# Editing a minibinder against a Microbulbifer acyltransferase

The target is an acyltransferase from Microbulbifer, possibly a single domain of it.

Target sequence: MTDTGTDTDGVGLTEMERIRLADVEAFERALIDLCHRARREICLFSHHLDRDLYHREPVVEALSEFARRSRYARVRILIRDSDPMLQRHHRLLTLIQRLTSRIELKKLQPTVDTPDSEFAIADDGISLLREDREQWIGVYCPDDRVRTKRLREAFEQDWPLAVRDASLRQLVV

The site spans a loop from Val11 to Glu17, a strand from Arg18 to Leu21, and a helix bearing Ala26, Arg29, Asp33 and Arg37, with Tyr140 and Pro142 alongside. The binder has 74 residues.

Starting binder: MKKFKRAKVSVPTKDGDELEFSVPKEIADEVKKEVSKLFPKLLKKYPYDFGKILEEIHKEIGKIYKEYEKLKKK

The two are predicted to dock like this:
């Protein structure tokens, strides 16, 4: 479905669409939708890739499908803390290890200042914001170029400061 | 492209999620009424596809606007 028409389909009639999210299941739905709508790149910042969301099979499958959809598809992931992923089997970590040419995971140094929020973005208009890393409360904006640009700028400022983590050495070949 | 005076519409679910958007003021009451019925049904039908849910909502809003425009011309 590529035709979104502006007057008869109702797309041009709505503005500022957003979905406020109140639990992890809502984040799962939004993240899966983000993966389905993504065309080129997904960028993800999460403190430790909470198992409550990122270990869920439907989430891992959506990221896998996106990463395999074309040879141009890329996923970049920034984290702060790898320890939770190393303590228990983590399906997203397994996926990252299998698709190293498509999915890149880097860890920020402790001295890099980051907010308590976490986010995912896709391309130039899709964003998923978790307002506080201890709560499953946030906002999904399927088409907000201003917010997406702002989040991408923050991600791109931090990405060069991140390194491949030695404790995740099997992810780096 | 038409400029519209706009009104905000919020459609909560019983799970606490809330779809928010703005539409032309003239159709906002009808949109809220119809989308409030539609959104929960779409969530059941497409639990992992907000893109499809929004697509169906856009179609409904388009129908509402079309009907408004027809009445306006009479």
């Amino acid at each position: 479905m590529t035709d979104t028409g502006t007057d008869t389909d109702g797309v041009g009639l709505t503005e500022m669409e957003r979905i406020r999210l109140a639990d992890v299941e809502a984040f799962e739905r939004a993240l899966i939708d983000l993966c389905h709508r993504a065309r080129r790149e997904i960028c993800l910042f999460s403190h430790h890739l909470d198992r409550d969301l990122y270990h869920r099979e439907p989430v891992v499958e959506a990221l896998s499908e996106f990463a395999r959809r074309s040879r141009y598809a890329r996923v970049r992931i920034l984290i702060r803390d790898s320890d939770p992923m190393l303590q228990r089997h983590h399906r997203l970590l397994t996926l990252i290890q299998r698709l190293t040419s498509r999915i890149e995971l880097k860890k920020l140094q402790p001295t890099v200042d980051t907010p308590d929020s976490e986010f995912a973005i896709a391309d130039d208009g899709i964003s998923l914001l978790r307002e506080d890393r201890e709560q499953w409360i946030g906002v999904y904006c399927p088409d907000d170029r201003v917010r997406t640009k702002r989040l991408r700028e923050a991600f791109e400022q931090d990405w060069p400061l991140a390194v491949r983590d030695a404790s995740l050495r099997q992810l780096v070949v | 492209m038409k400029k519209f005076k706009r009104a905000k519409v919020s459609v909560p679910t019983k799970d606490g999620d809330e779809l928010e958007f703005s539409v032309p003021k003239e159709i906002a009451d009808e949109v809220k009424k119809e989308v409030s019925k539609l959104f929960p049904k779409l969530l059941k039908k497409y639990p992992y596809d907000f893109g499809k849910i929004l697509e169906e909502i856009h179609k409904e809003i388009g129908k509402i606007y079309k009907e408004y425009e027809k009445l306006k011309k009479k």

All structures and binding effects here are model predictions, so experiments might show something different. Each trial edits the template, the best binder so far, and is compared with it.

## Trial 1

Pro47Ile with Glu55Asp: keep or toss, binding-wise?

Result: Toss; predicted binding worsens. Binder Pro47 only grazes target Arg29, and binder Glu55 has no stable contact, yet the variant cannot be placed reliably. The contacts do not explain this, though the edits may disturb the binder's loop or second helix.

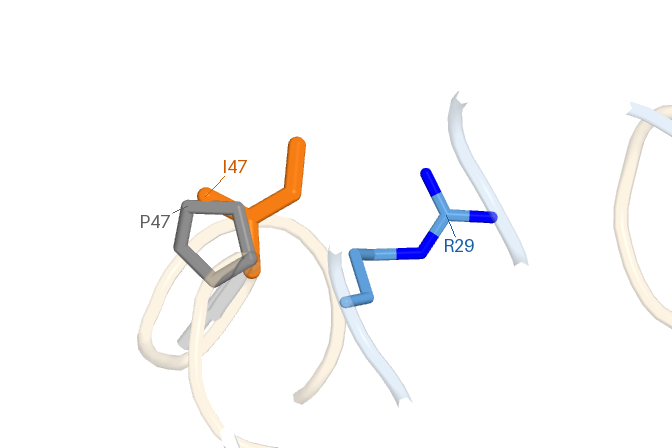
Pro47Ile overlaid on the template's pose near target Arg29, with the old side chain gray, the new one orange and the target blue. These views use one predicted model apiece and draw its polar contacts as dashes; some don't hold up in repeat predictions, and the text doesn't count them.

## Trial 2

Should His58Glu go forward into affinity maturation?

Result: No; it is predicted to undermine binding. His58, on the binder's second helix, rests against target Gly10, Val11 and Glu17 and hydrogen-bonds to Glu17. The variant has no dependable pose, plausibly because glutamate replaces that bond with repulsion between acids.

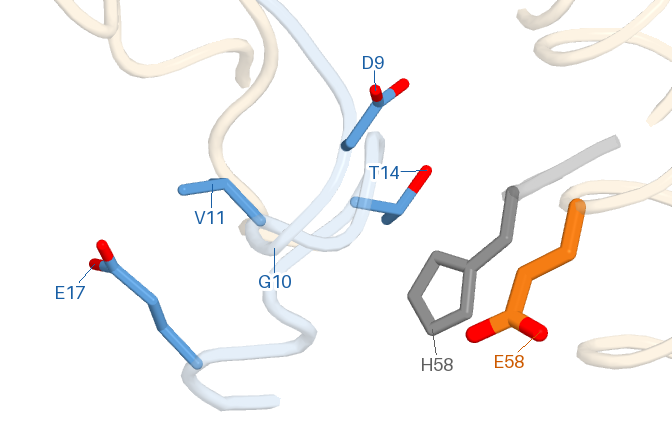
His58Glu with target Asp9, Gly10, Val11, Thr14 and Glu17.

## Trial 3

Does Arg6Lys with Tyr48Asn hurt or help binding?

Result: Neither; predicted binding is about the same, and the template stays. Binder Lys6 keeps arginine's packing and salt bridge with target Glu15, but not its hydrogen bond to the target's Leu13 backbone. Binder Tyr48 lies against target Arg29 and Ile32, whereas asparagine only brushes Glu28 and Arg29. The backbone of binder Phe50 also loses its hydrogen bond to target Asp33. These losses appear tolerable.

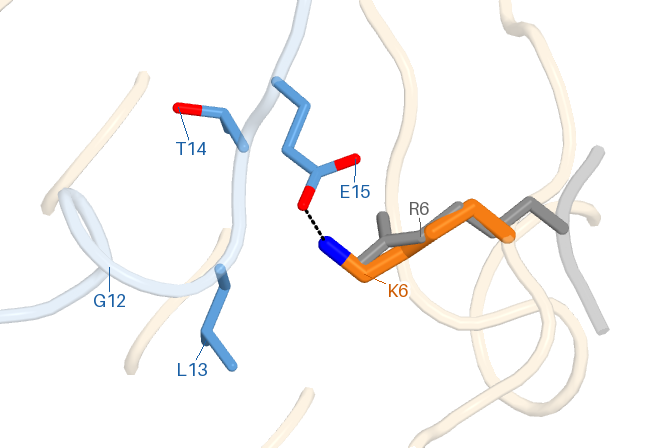
Arg6Lys with target Gly12, Leu13, Thr14 and Glu15.

## Trial 4

Would you keep the variant carrying Leu19Ala and Tyr48Arg, or drop it?

Result: Drop it; modelled binding suffers. No reliable pose emerges. Since asparagine is tolerated at binder position 48, losing tyrosine is an unlikely cause, but arginine could repel target Arg29. Binder Leu19 only skims target Arg18 and Ile19, though shortening it might loosen the binder's fold.

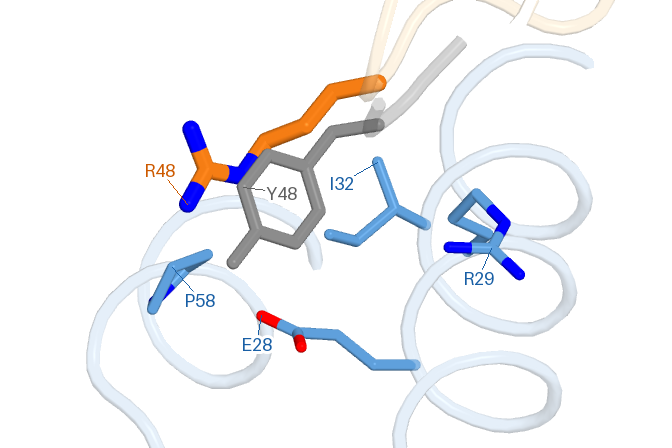
Tyr48Arg with target Glu28, Arg29, Ile32 and Pro58.

## Trial 5

Ser22Lys with Val23Leu: keep or toss?

Result: Toss; computed binding worsens. Binder Ser22 hydrogen-bonds to the backbone of target Glu15, and binder Val23 sits against target Thr14. The variant's placement is uncertain. Either larger side chain may crowd this close approach to the target's loop.

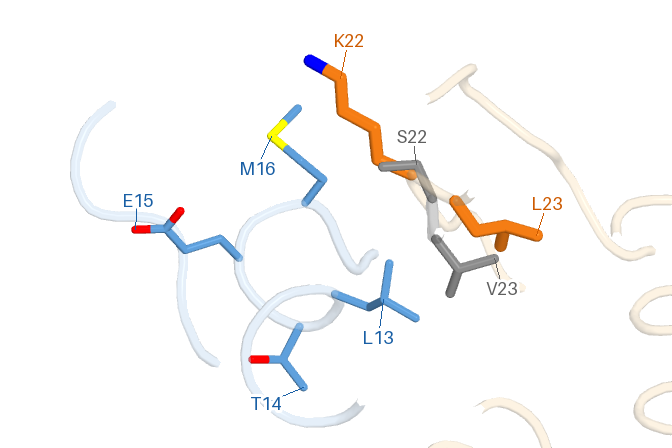
Ser22Lys and Val23Leu with target Leu13, Thr14, Glu15 and Met16.

## Trial 6

Should Val23Gly with Leu43Gly go into affinity maturation?

Result: No; the pair is expected to weaken binding. Binder Val23 loses the side chain that meets target Thr14, while Leu43, on the binder's first helix, has no lasting target contact in this template. The variant finds no convincing pose, perhaps because glycines remove packing and make the backbone more flexible.

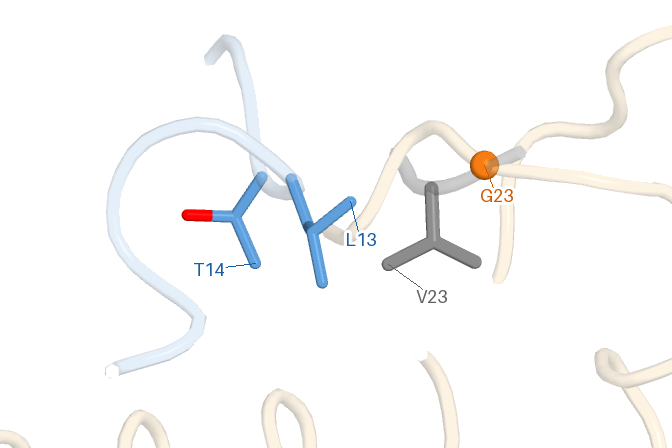
Val23Gly overlaid on the template's pose, with target Leu13 and Thr14.

## Trial 7

Does Arg6Glu with Ile61Val hurt or help binding?

Result: It hurts predicted binding. Binder Arg6 forms a salt bridge with target Glu15, and binder Ile61 leans on target Leu13. The variant cannot be positioned with confidence. Charge repulsion would fit, given that lysine is tolerated at position 6, but the smaller valine may contribute too.

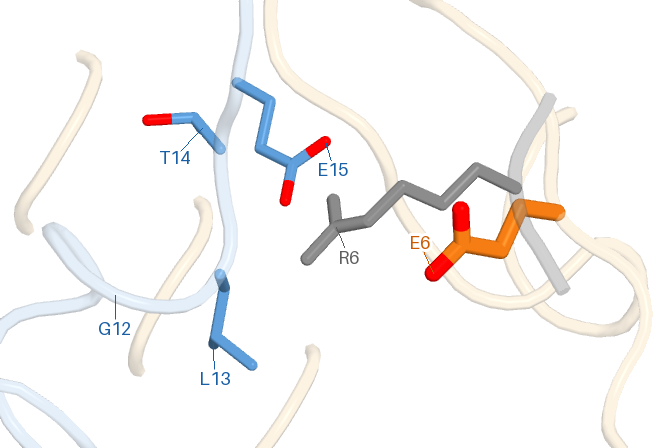
Arg6Glu overlaid on the template's pose, with target Gly12, Leu13, Thr14 and Glu15.

## Trial 8

Would you keep or drop the variant with Phe4Arg and Phe21Arg?

Result: Drop it; predicted binding suffers. Binder Phe4 makes no consistent target contact, while binder Phe21 presses against target Glu17. Arginine might seem a natural partner for that acid, yet no trustworthy pose results. Either ring may support the binder's fold.

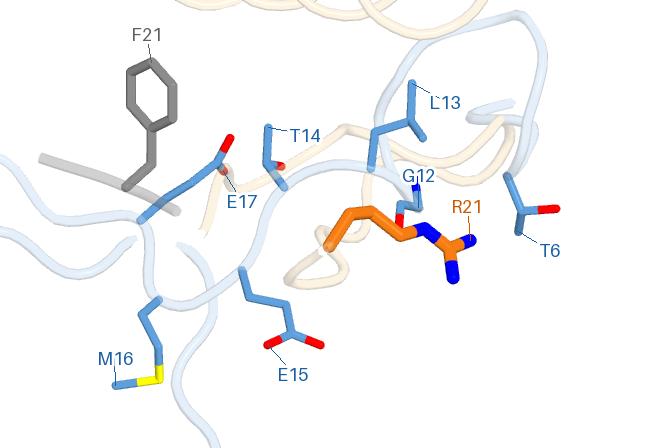
Phe21Arg overlaid on the template's pose, with target Thr6 and Gly12 through Glu17.

## Trial 9

Phe21Lys alone: keep or toss?

Result: Toss; modelled binding worsens. The ring that meets target Glu17 is gone, and the pose is again uncertain. Together with the arginine variant, this suggests that binder position 21 needs hydrophobic bulk more than a complementary charge.

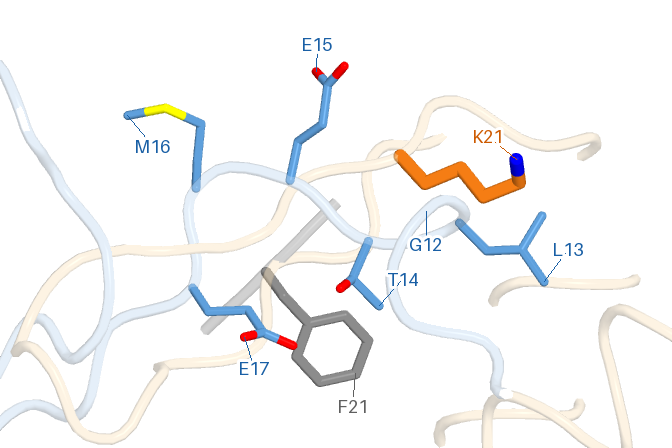
Phe21Lys with target Gly12 through Glu17.

## Trial 10

Should Gly51Asn go into affinity maturation?

Result: Optional; predicted binding is essentially unaffected, and the template stays. Binder Gly51 lightly touches target Asp33 and Arg37, whereas asparagine settles against Arg37. That extra packing apparently adds little.

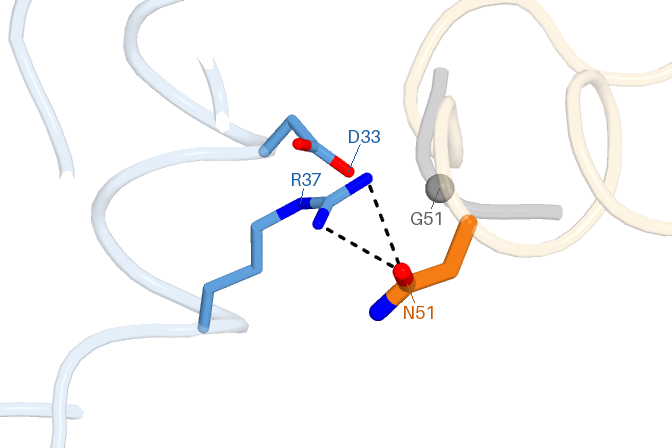
Gly51Asn with target Asp33 and Arg37.

## Trial 11

Does Lys2Ser hurt or help binding?

Result: It helps predicted binding, and Lys2Ser joins the template. Neither lysine nor serine makes a stable target contact from this loop at the binder's N-terminus, so the contacts do not explain the gain.

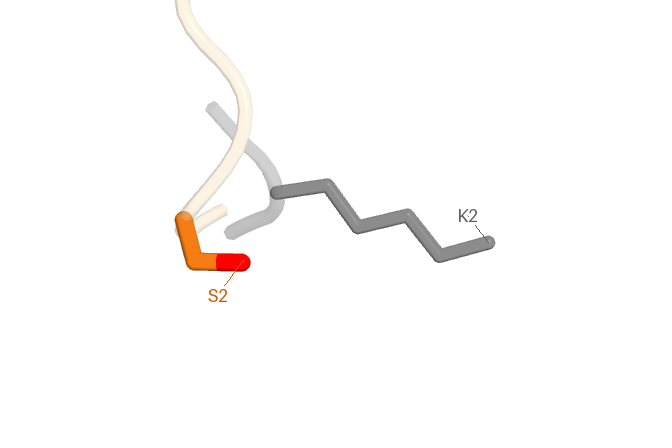
Lys2Ser, with the old binder overlaid on the new pose and no target residue close enough to draw.

## Trial 12

Would you keep or drop the variant with Asp17Ile and Gly62Glu?

Result: Keep it; predicted binding improves greatly, and both edits join the template. Binder Asp17 forms a salt bridge with target Arg29 but sits near the like-charged target Asp23. Isoleucine gives up the bridge, removes the repulsion and nestles against target Ala26, plausibly a favorable trade.

Binder position 62 stays marginal, grazing target Gly10 and Leu13 before, and Val11 and Leu13 after. Elsewhere, the backbone of binder Leu43 gains a hydrogen bond to target Arg29, and binder His58 gains packing against target Thr14. The contacts point toward Asp17Ile, but neither edit is tested alone.

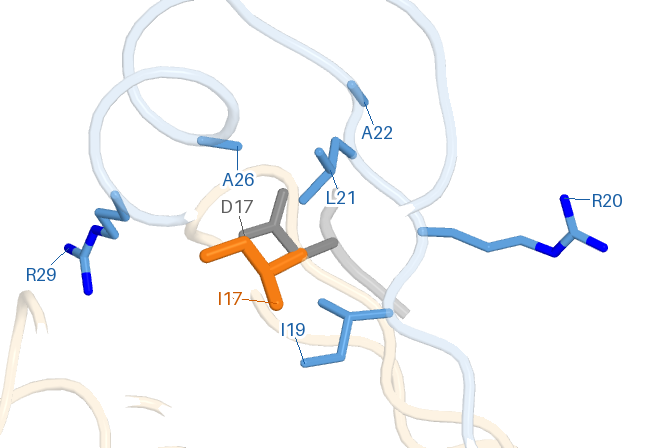
Asp17Ile with target Ile19 through Ala22, Ala26 and Arg29.

## Trial 13

Glu18Gln with Leu19Pro: keep or toss?

Result: Toss; computed binding worsens sharply. Binder position 18 keeps its backbone pairing with target Arg20, and position 19 still skims target Arg18 and Ile19. Further away, binder Ser22 trades a hydrogen bond to target Glu15 for packing, binder Leu43 loses its bond to target Arg29, and binder Arg6 gains one to the backbone of target Gly12. Proline, which is rigid and lacks a backbone NH, may distort the binder's second strand, although glutamine's part cannot be separated.

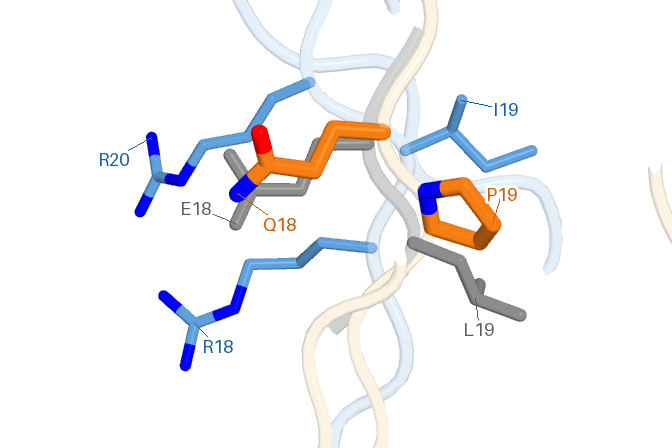
Glu18Gln and Leu19Pro with target Arg18, Ile19 and Arg20.

## Trial 14

Should Asp15Glu go into affinity maturation?

Result: Optional; modelled binding hardly shifts, and the template stays. Binder Asp15, in a loop, only brushes target Asp23, Ala26 and Arg29. The longer glutamate forms a salt bridge with Arg29, but the backbone of binder Gly51 loses a hydrogen bond to target Asp33. The two changes may cancel.

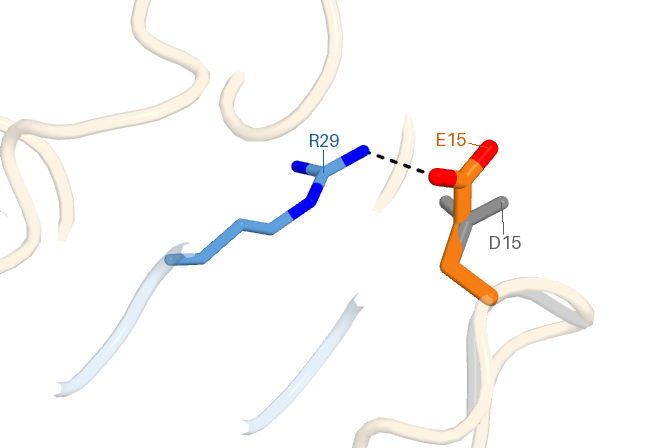
Asp15Glu with target Arg29.

## Trial 15

Does Lys5Pro hurt or help binding?

Result: Neither; predicted binding is about the same, and the template stays. Binder position 5 makes no lasting target contact with either residue, and its loop seems to accommodate proline.

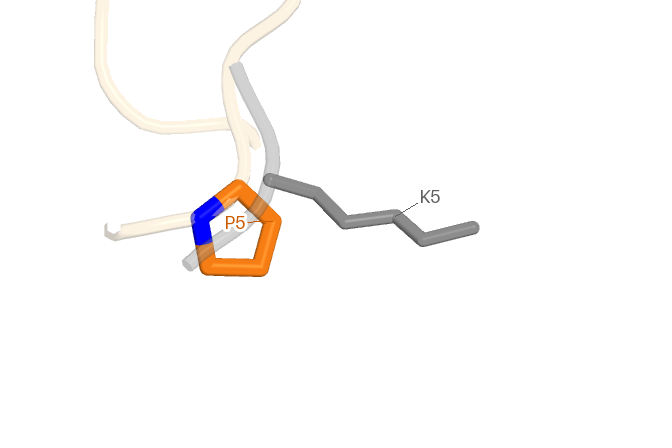
Lys5Pro, with no target residue close enough to draw.

## What this target wants from a binder

The best design comes from trial 12 and carries Lys2Ser, Asp17Ile and Gly62Glu. It is predicted to bind far better than the starting binder, with a confidently modelled interface.

Final binder: MSKFKRAKVSVPTKDGIELEFSVPKEIADEVKKEVSKLFPKLLKKYPYDFGKILEEIHKEIEKIYKEYEKLKKK

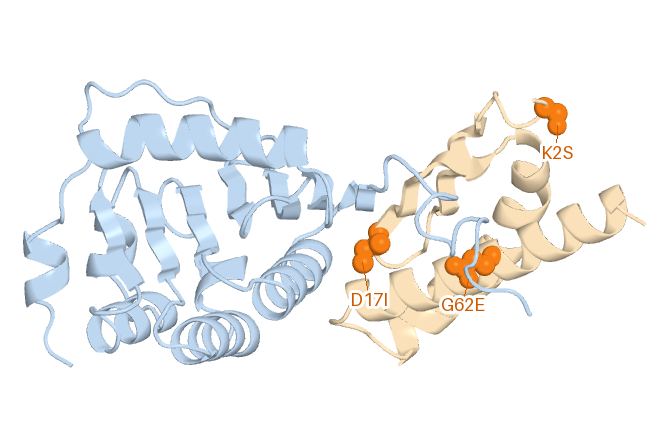
The final complex, with the target pale blue, the binder pale orange and the side chains changed from the start as orange spheres.

The predictions favor a binder strand that pairs with the target's backbone: binder Glu18, Glu20 and Ser22 bond to target Arg20, Arg18 and Glu15, respectively. Around it, they favor a positive charge at binder position 6 for target Glu15, a hydrophobic ring at 21, and histidine at 58 for target Thr14 and Glu17. A nonpolar side chain at binder position 17 appears to suit target Ala26, though that gain comes together with Gly62Glu.

Binder Phe50 packs among target Ile19, Arg29, Ala30, Asp33 and Tyr140, binder Leu54 meets target Pro142, and binder Pro24, Ile61 and Tyr65 surround target Leu13. These look like places for hydrophobic side chains, although none is tested alone.

The predictions disfavor an acid at binder position 58 and a positive charge at 21. On the weaker evidence of paired edits, they also argue against an acid at 6, arginine at 48, larger residues at 22 and 23, and glycine at 23 or proline at 19 in the pairing strand.